The target is a eukaryotic tubulin/FtsZ GTPase domain-containing protein.

Target sequence: MREIVHIQAGQCGNQIGAKFWEVISDEHGIDPTGSYHGDSDLQLERINVYYNEATGNKYVPRAILVDLEPGTMDSVRSGPFGQIFRPDNFVFGECLRKHPPY

Starting binder sequence: SALERMAELSVRRLAGYIRTRRDLRNTIIIVRDYYAFAARVAPEYDADALHRLAERIAERLRERFRRNQ

Here is the predicted structure of the unmutated complex.
Amino acid sequence: MREIVHIQAGQCGNQIGAKFWEVISDEHGIDPTGSYHGDSDLQLERINVYYNEATGNKYVPRAILVDLEPGTMDSVRSGPFGQIFRPDNFVFGECLRKHPPY
Amino acid sequence: SALERMAELSVRRLAGYIRTRRDLRNTIIIVRDYYAFAARVAPEYDADALHRLAERIAERLRERFRRNQ
Repeated sequence: MREIVHIQAGQCGNQIGAKFWEVISDEHGIDPTGSYHGDSDLQLERINVYYNEATGNKYVPRAILVDLEPGTMDSVRSGPFGQIFRPDNFVFGECLRKHPPY
Repeated sequence: SALERMAELSVRRLAGYIRTRRDLRNTIIIVRDYYAFAARVAPEYDADALHRLAERIAERLRERFRRNQ
């Protein structure tokens, strides 16, 4: 269902979200499994802004990743930090497209 | 409108993470940072629409939190 009135949104995908969280995770010492391996109390203080702590001392992004294109979720999950996201962090929904899909 | 539908969907999913005022503040920071990042790395997207979406989500989260007090 395309709900963007102007259809000016380009390709929206969880790839931007995946890249965003790669950068944030690297900044805060979070590895692809969600484990903290940094060495700074400043990192630890800020992790609670971006992550929820889960069982096993794992950090799960406070993320909503909208799957706006079929197949981008598989690409994100296969990527470097794909396993850090839980399945319920993904939302299948509308794309902010600049053009109609062809 | 599609912008309001996207905001409402995002608010429903994000609301599960918001139990305290600190949660609200942190979630709004993330939403704003994410859409600013998207606008920066994906110039094919309408940056003003992305910023308006982030602010609409923030507004809706604040409203929902106030109602639940």

Every structure and outcome described here is a computational prediction, not a measurement.

## Design 1

The binder receives F37→L + Y45→R. F37, in helix 2, rests on target I16, K19 and F20, and the loop residue Y45 also lies against target I16. The design ranks lower than its parent, the starting binder. No reliable bound arrangement emerges, possibly because two aromatic rings leave the same largely nonpolar patch.

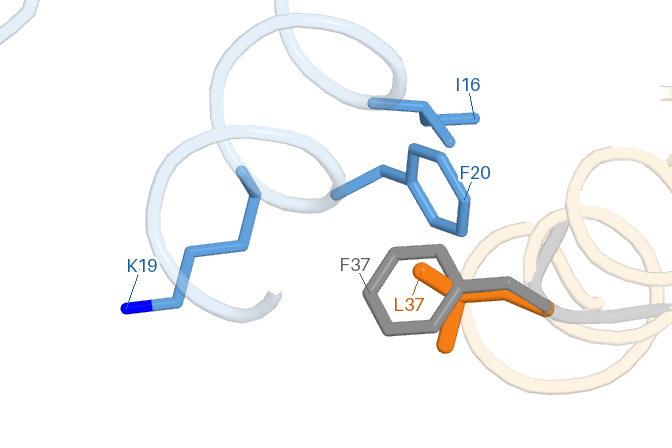
F37→L is overlaid on the parent pose near target I16, K19 and F20, with the old side chain gray, the new one orange and target residues blue. Only one of the repeated predictions is pictured each time, with dashes for its possible hydrogen bonds; the text goes by what most predictions agree on, which may be fewer bonds.

## Design 2

In R22→P + Y45→F, the helix 2 arginine only grazes target N48, while the tyrosine contacts target I16. The predicted effect is negative, and the binder cannot be placed with confidence. Proline may disturb the helix, but its effect cannot be separated from that of removing the tyrosine hydroxyl.

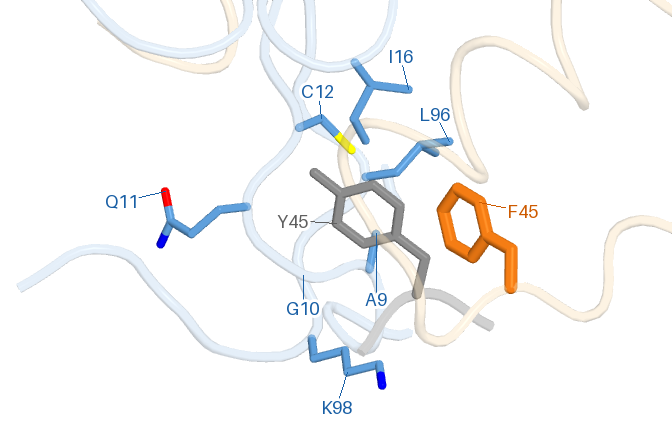
Y45→F is overlaid on the parent pose near target I16, L96 and K98.

## Design 3

D33→A + A38→D alters helix 2, where D33 lies against target F20 and hydrogen-bonds to target Y50, and A38 brushes target I16. This design comes out behind in the prediction, without a dependable pose. Alanine cannot make the hydrogen bond, and a new charge beside a nonpolar residue may add to the cost.

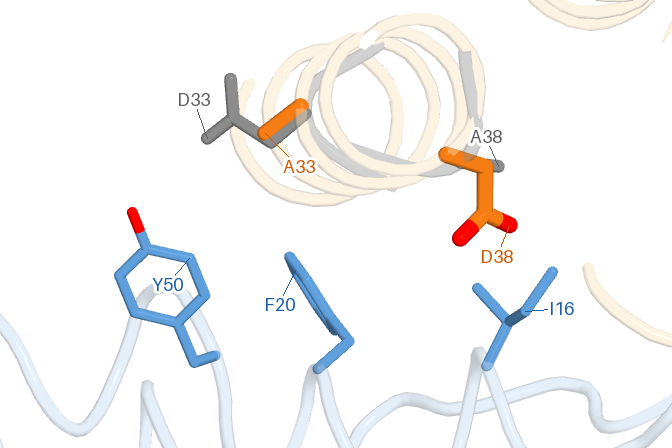
D33→A + A38→D is overlaid on the parent pose with target I16, F20 and Y50.

## Design 4

G16→I + Y17→R falls in helix 1. G16 has no consistent target contact, and Y17 only skims target R62 and I64. The pair is predicted to improve binding, and this design becomes the parent.

Neither new side chain engages the target steadily, but the binder shifts. Its M6 reaches target L96, its Y34 meets target L65 and hydrogen-bonds to that residue's backbone, and its L14 leaves target I64. The benefit may be indirect, perhaps because replacing a flexible glycine firms up the helix.

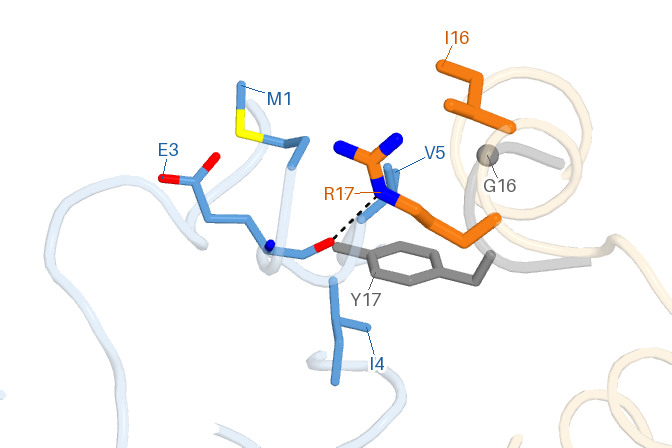
G16→I + Y17→R is shown with the old binder overlaid on the new pose, alongside target M1, E3, I4 and V5.

## Design 5

E8→D + S10→R replaces two helix 1 residues that make no lasting contact with the target. The design ranks far higher and is adopted as the parent.

D8 remains unengaged. R10 lies against target D67 and V91, forms a salt bridge with D67 and hydrogen-bonds to the backbone of target E94. As the pose shifts, binder L14 gains target V91, while binder Y34 hydrogen-bonds to target D67 and contacts target L68. Arginine is the likelier contributor, since it has the reach and positive charge that serine lacks.

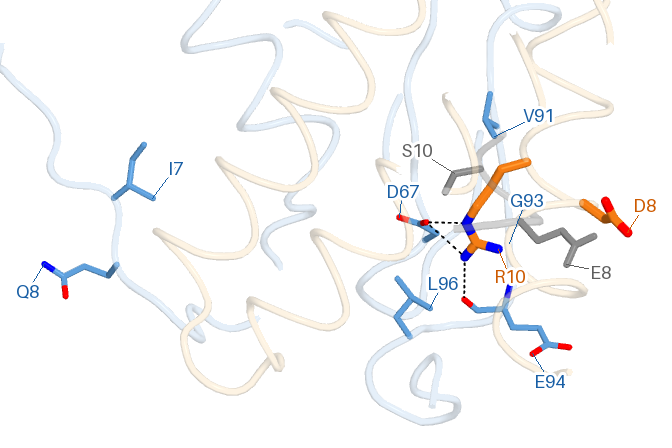
E8→D + S10→R is shown with target D67, V91, E94 and L96.

## Design 6

The replacements are V11→A + T27→M, in helices 1 and 2, and neither old residue touches the target consistently. They are predicted to be helpful, and both are carried into the new parent.

A11 makes no steady contact, whereas M27 reaches target A63. A longer nonpolar side chain that also suits a helix plausibly explains the gain, although A11 may contribute. It comes despite binder R22 approaching the like-charged target R62 and binder R13 losing a hydrogen bond to the backbone of target F90.

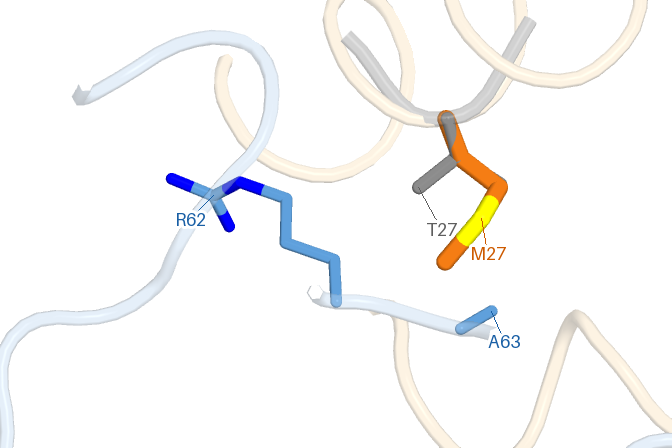
T27→M is shown beside target R62 and A63.

## Design 7

Next is R17→E + Y45→F. In the current parent, R17 hydrogen-bonds to the backbone of target D88 and contacts target N89. Y45 lies against target L68, L96 and R97 and hydrogen-bonds to the L68 backbone. The design ranks far lower.

E17 disengages, while F45 contacts target I16, L96 and R97. The binder shifts, and new backbone hydrogen bonds to target L96 and K98 accompany a weaker set of contacts at binder R10. Neither new side chain can donate the hydrogen bond its predecessor made, which probably matters.

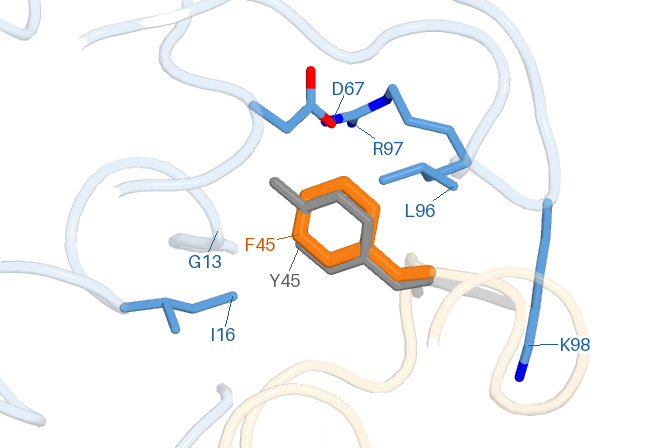
Y45→F is shown with the old binder overlaid on the new pose, near target I16, L96 and R97.

## Design 8

I30→V + Y34→F trims two helix 2 residues. I30 sits against target W21, Y50 and R62. Y34 contacts target F20, L65 and L68 and hydrogen-bonds to target D67. The predicted effect is strongly negative.

V30 no longer reaches target R62. F34 keeps the nonpolar contacts and adds target I16 and G17, but cannot bond to D67. Extra packing apparently does not make up for the missing hydroxyl, the shorter side chain at position 30, or both.

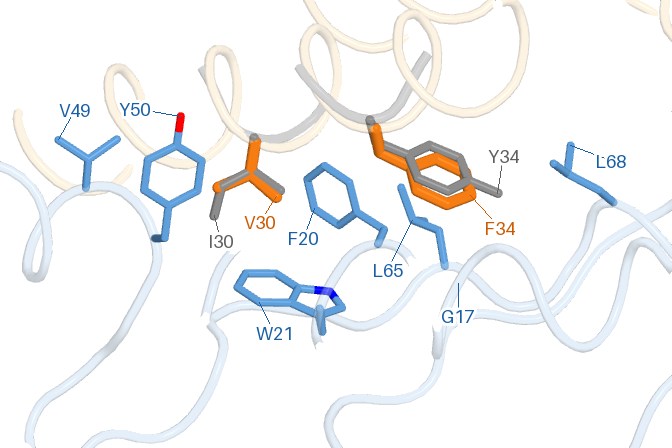
I30→V + Y34→F is shown with target F20, W21, Y50, L65 and L68.

## Design 9

Helix 2 takes I29→V + F37→W. I29 touches target V49 and Y50, and F37 is nestled among target I16, K19, F20 and V23. The combination is predicted to impair binding.

V29 keeps the same partners, while W37 trades target V23 for M1. The larger ring may fit this site less well, though a cost from the smaller valine cannot be excluded.

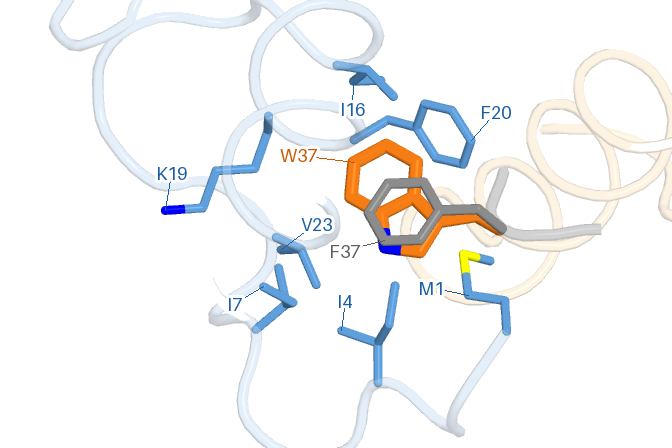
F37→W is shown with target M1, I16, K19, F20 and V23.

## Design 10

M27→Q + L53→I changes the methionine resting on target A63 and a helix 3 leucine that brushes target L96. The design comes out far behind in the prediction.

Q27 only grazes target R62 and A63, and I53 stays marginal. Binder M6 loses target P101 and binder R10 packs less closely on target D67, although new contacts appear at target G13 and Y102. A polar amide is probably a poor substitute for methionine against alanine.

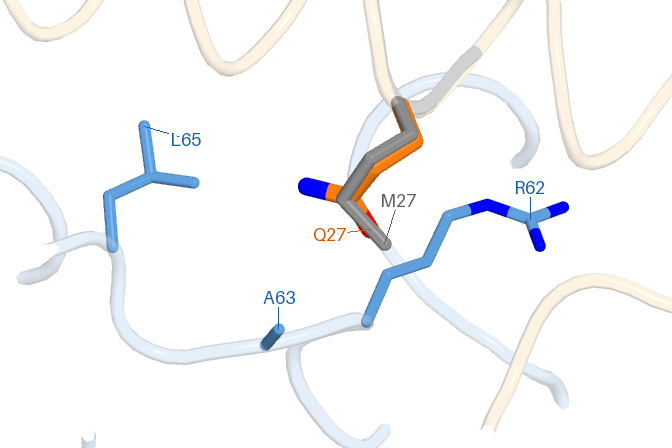
M27→Q is shown with target R62, A63 and L65.

## Design 11

In E44→A + L50→M, the binder's loop glutamate forms a salt bridge with target R97, while its helix 3 leucine lightly touches target L68 and L96. The design ranks lower.

A44 gives up the salt bridge, and M50 settles against target L96 and P101. Binder R10 also exchanges its bonds to target D67 and E94 for contacts with target L65 and V66. The lost charge pairs seem to outweigh the added packing.

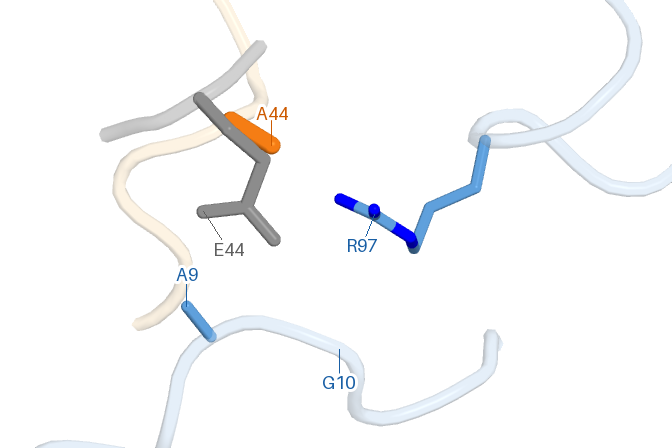
E44→A is shown with target A9, G10 and R97.

## Design 12

Y35→R + A38→V is made in helix 2. Y35 contacts target L65 and hydrogen-bonds to target D67, and A38 sits at the edge of target I16 and L68. The pair is predicted to be very harmful, leaving no trustworthy pose. Arginine could complement D67 in charge but may not reproduce the ring's fit, and valine may crowd position 38.

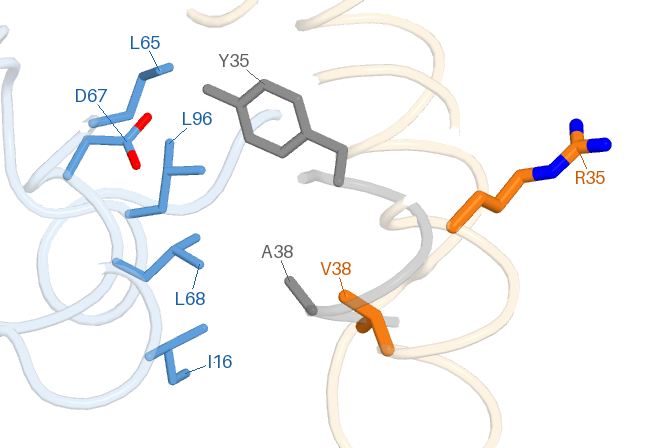
Y35→R + A38→V is overlaid on the parent pose with target I16, L65, D67 and L68.

## Design 13

R10→E + Y34→M replaces two binder residues that bond to target D67. R10 also reaches the target E94 backbone, and Y34 contacts target F20, L65 and L68. Binding is predicted to be greatly impaired.

The pose shifts and E10 has no steady partner, as might be expected of an acid near D67. M34 finds target F20, W21, L65 and V66 but makes no hydrogen bond. As in design 8, nonpolar contact alone appears insufficient at position 34, though neither design isolates it.

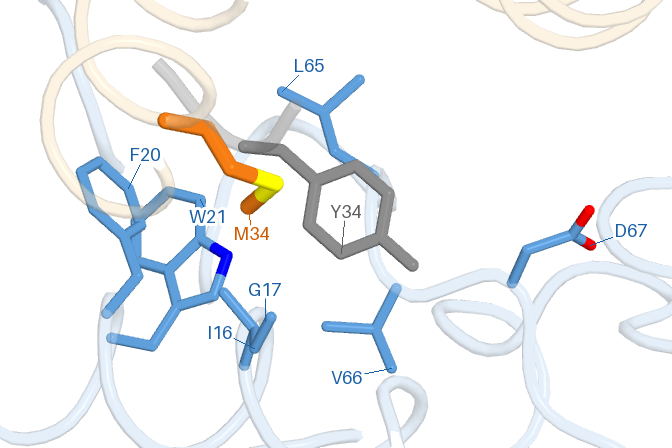
Y34→M is shown with target F20, W21, L65, V66 and D67.

## Design 14

With L14→A + Y35→H, the affected contacts are helix 1 leucine against target V91 and helix 2 tyrosine against target L65 and D67. The design ranks far below the parent, and its placement on the target is unresolved. Both side chains shrink, so alanine probably falls short of V91 and histidine may not reach D67.

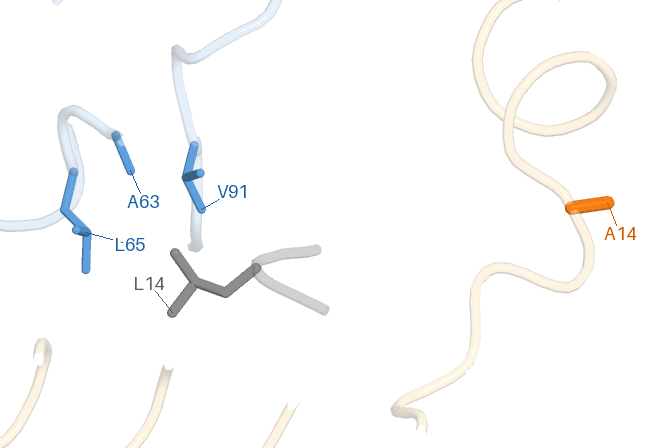
L14→A + Y35→H is overlaid on the parent pose with target A63, L65 and V91.

## Design 15

Y35→F + R40→G removes the hydroxyl that bonds to target D67, together with a helix 2 arginine that has no regular target partner. The prediction puts this design far behind, with no convincing complex. All three replacements of Y35 give this result, suggesting that both ring and hydroxyl matter. Each has a companion change, however, and here glycine could loosen the helix.

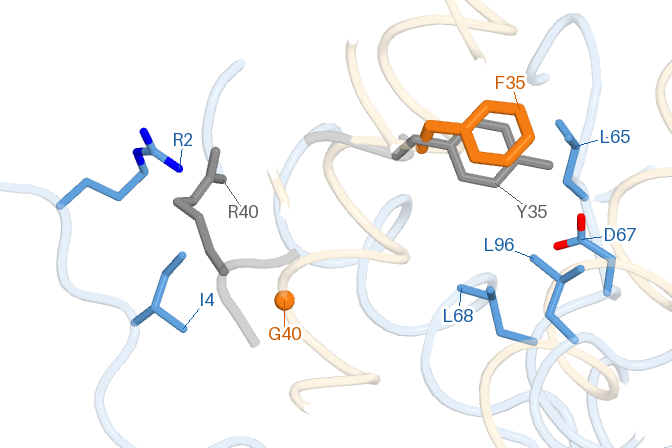
Y35→F + R40→G is overlaid on the parent pose with target L65, D67 and L68.

## Design 16

F37→Y + V41→D concerns the helix 2 ring among target I16, K19, F20 and V23, and the valine against target I7. The predicted effect is large and negative.

The binder shifts, Y37 retains only target K19 and F20, and D41 makes no stable contact. Both replacements add polarity to a largely hydrophobic surface, a likely reason for the decline.

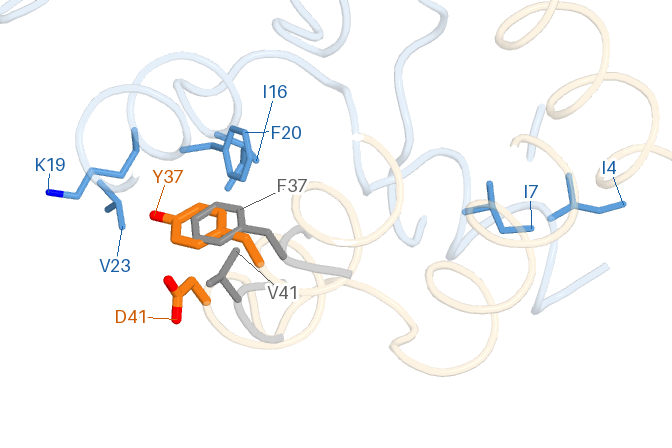
F37→Y + V41→D is shown with target I7, I16, K19, F20 and V23.

## Design 17

R10→L + M27→V replaces the arginine bonded to target D67 and E94 and the methionine touching target A63. The design ranks much lower.

L10 merely brushes target V91 and F92, V27 loses steady contact, and in the shifted pose binder M6 leaves target L96 and P101. Leucine lacks the charge for D67, and valine, like the original threonine, seems too short for A63.

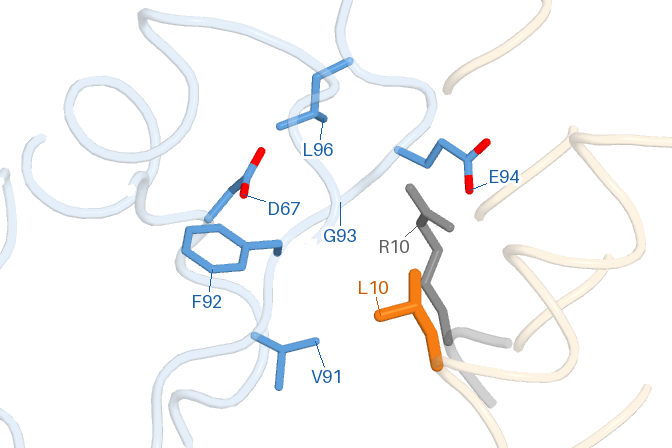
R10→L is shown with target D67, V91, F92 and E94.

## Overall design and target preferences

Design 6 is the best overall, ranking far above the starting binder with a confidently predicted interface. It carries E8→D + S10→R + V11→A + G16→I + Y17→R + T27→M.

Final binder sequence: SALERMADLRARRLAIRIRTRRDLRNMIIIVRDYYAFAARVAPEYDADALHRLAERIAERLRERFRRNQ

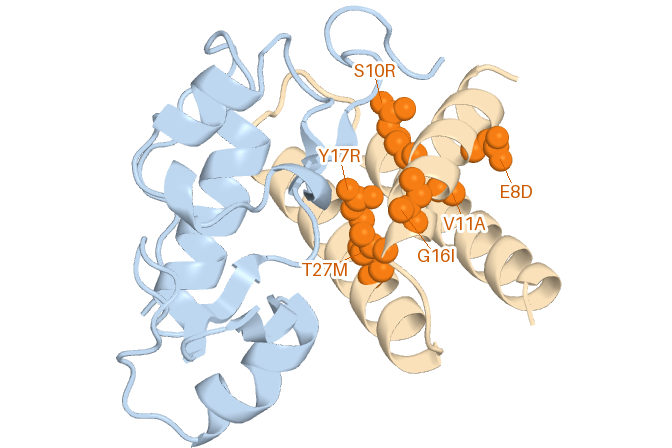
The final complex shows the target in pale blue and the binder in pale orange, with side chains that differ from the start as orange spheres.

Because replacements come in pairs, preferences at single positions are inferences. The predictions favor surrounding target D67 with polar partners: arginine at binder position 10 and tyrosines at 34 and 35, whose rings also cover target L65. They favor hydrogen bonds from binder R17 and Y45 to the target backbone and from binder D33 to target Y50, along with an acid at position 44 facing target R97.

For packing, the predictions favor phenylalanine at binder position 37 against target I16, K19, F20 and V23, and isoleucines at 29 and 30 around target Y50. Binder M27, L14 and V41 supply nonpolar side chains long enough to reach target A63, V91 and I7, respectively.

The predictions disfavor removing the hydroxyls of binder Y34, Y35 and Y45, shortening these nonpolar side chains, enlarging residue 37 or 38, placing acids at 10, 17, 38 or 41, and introducing proline or glycine into helix 2.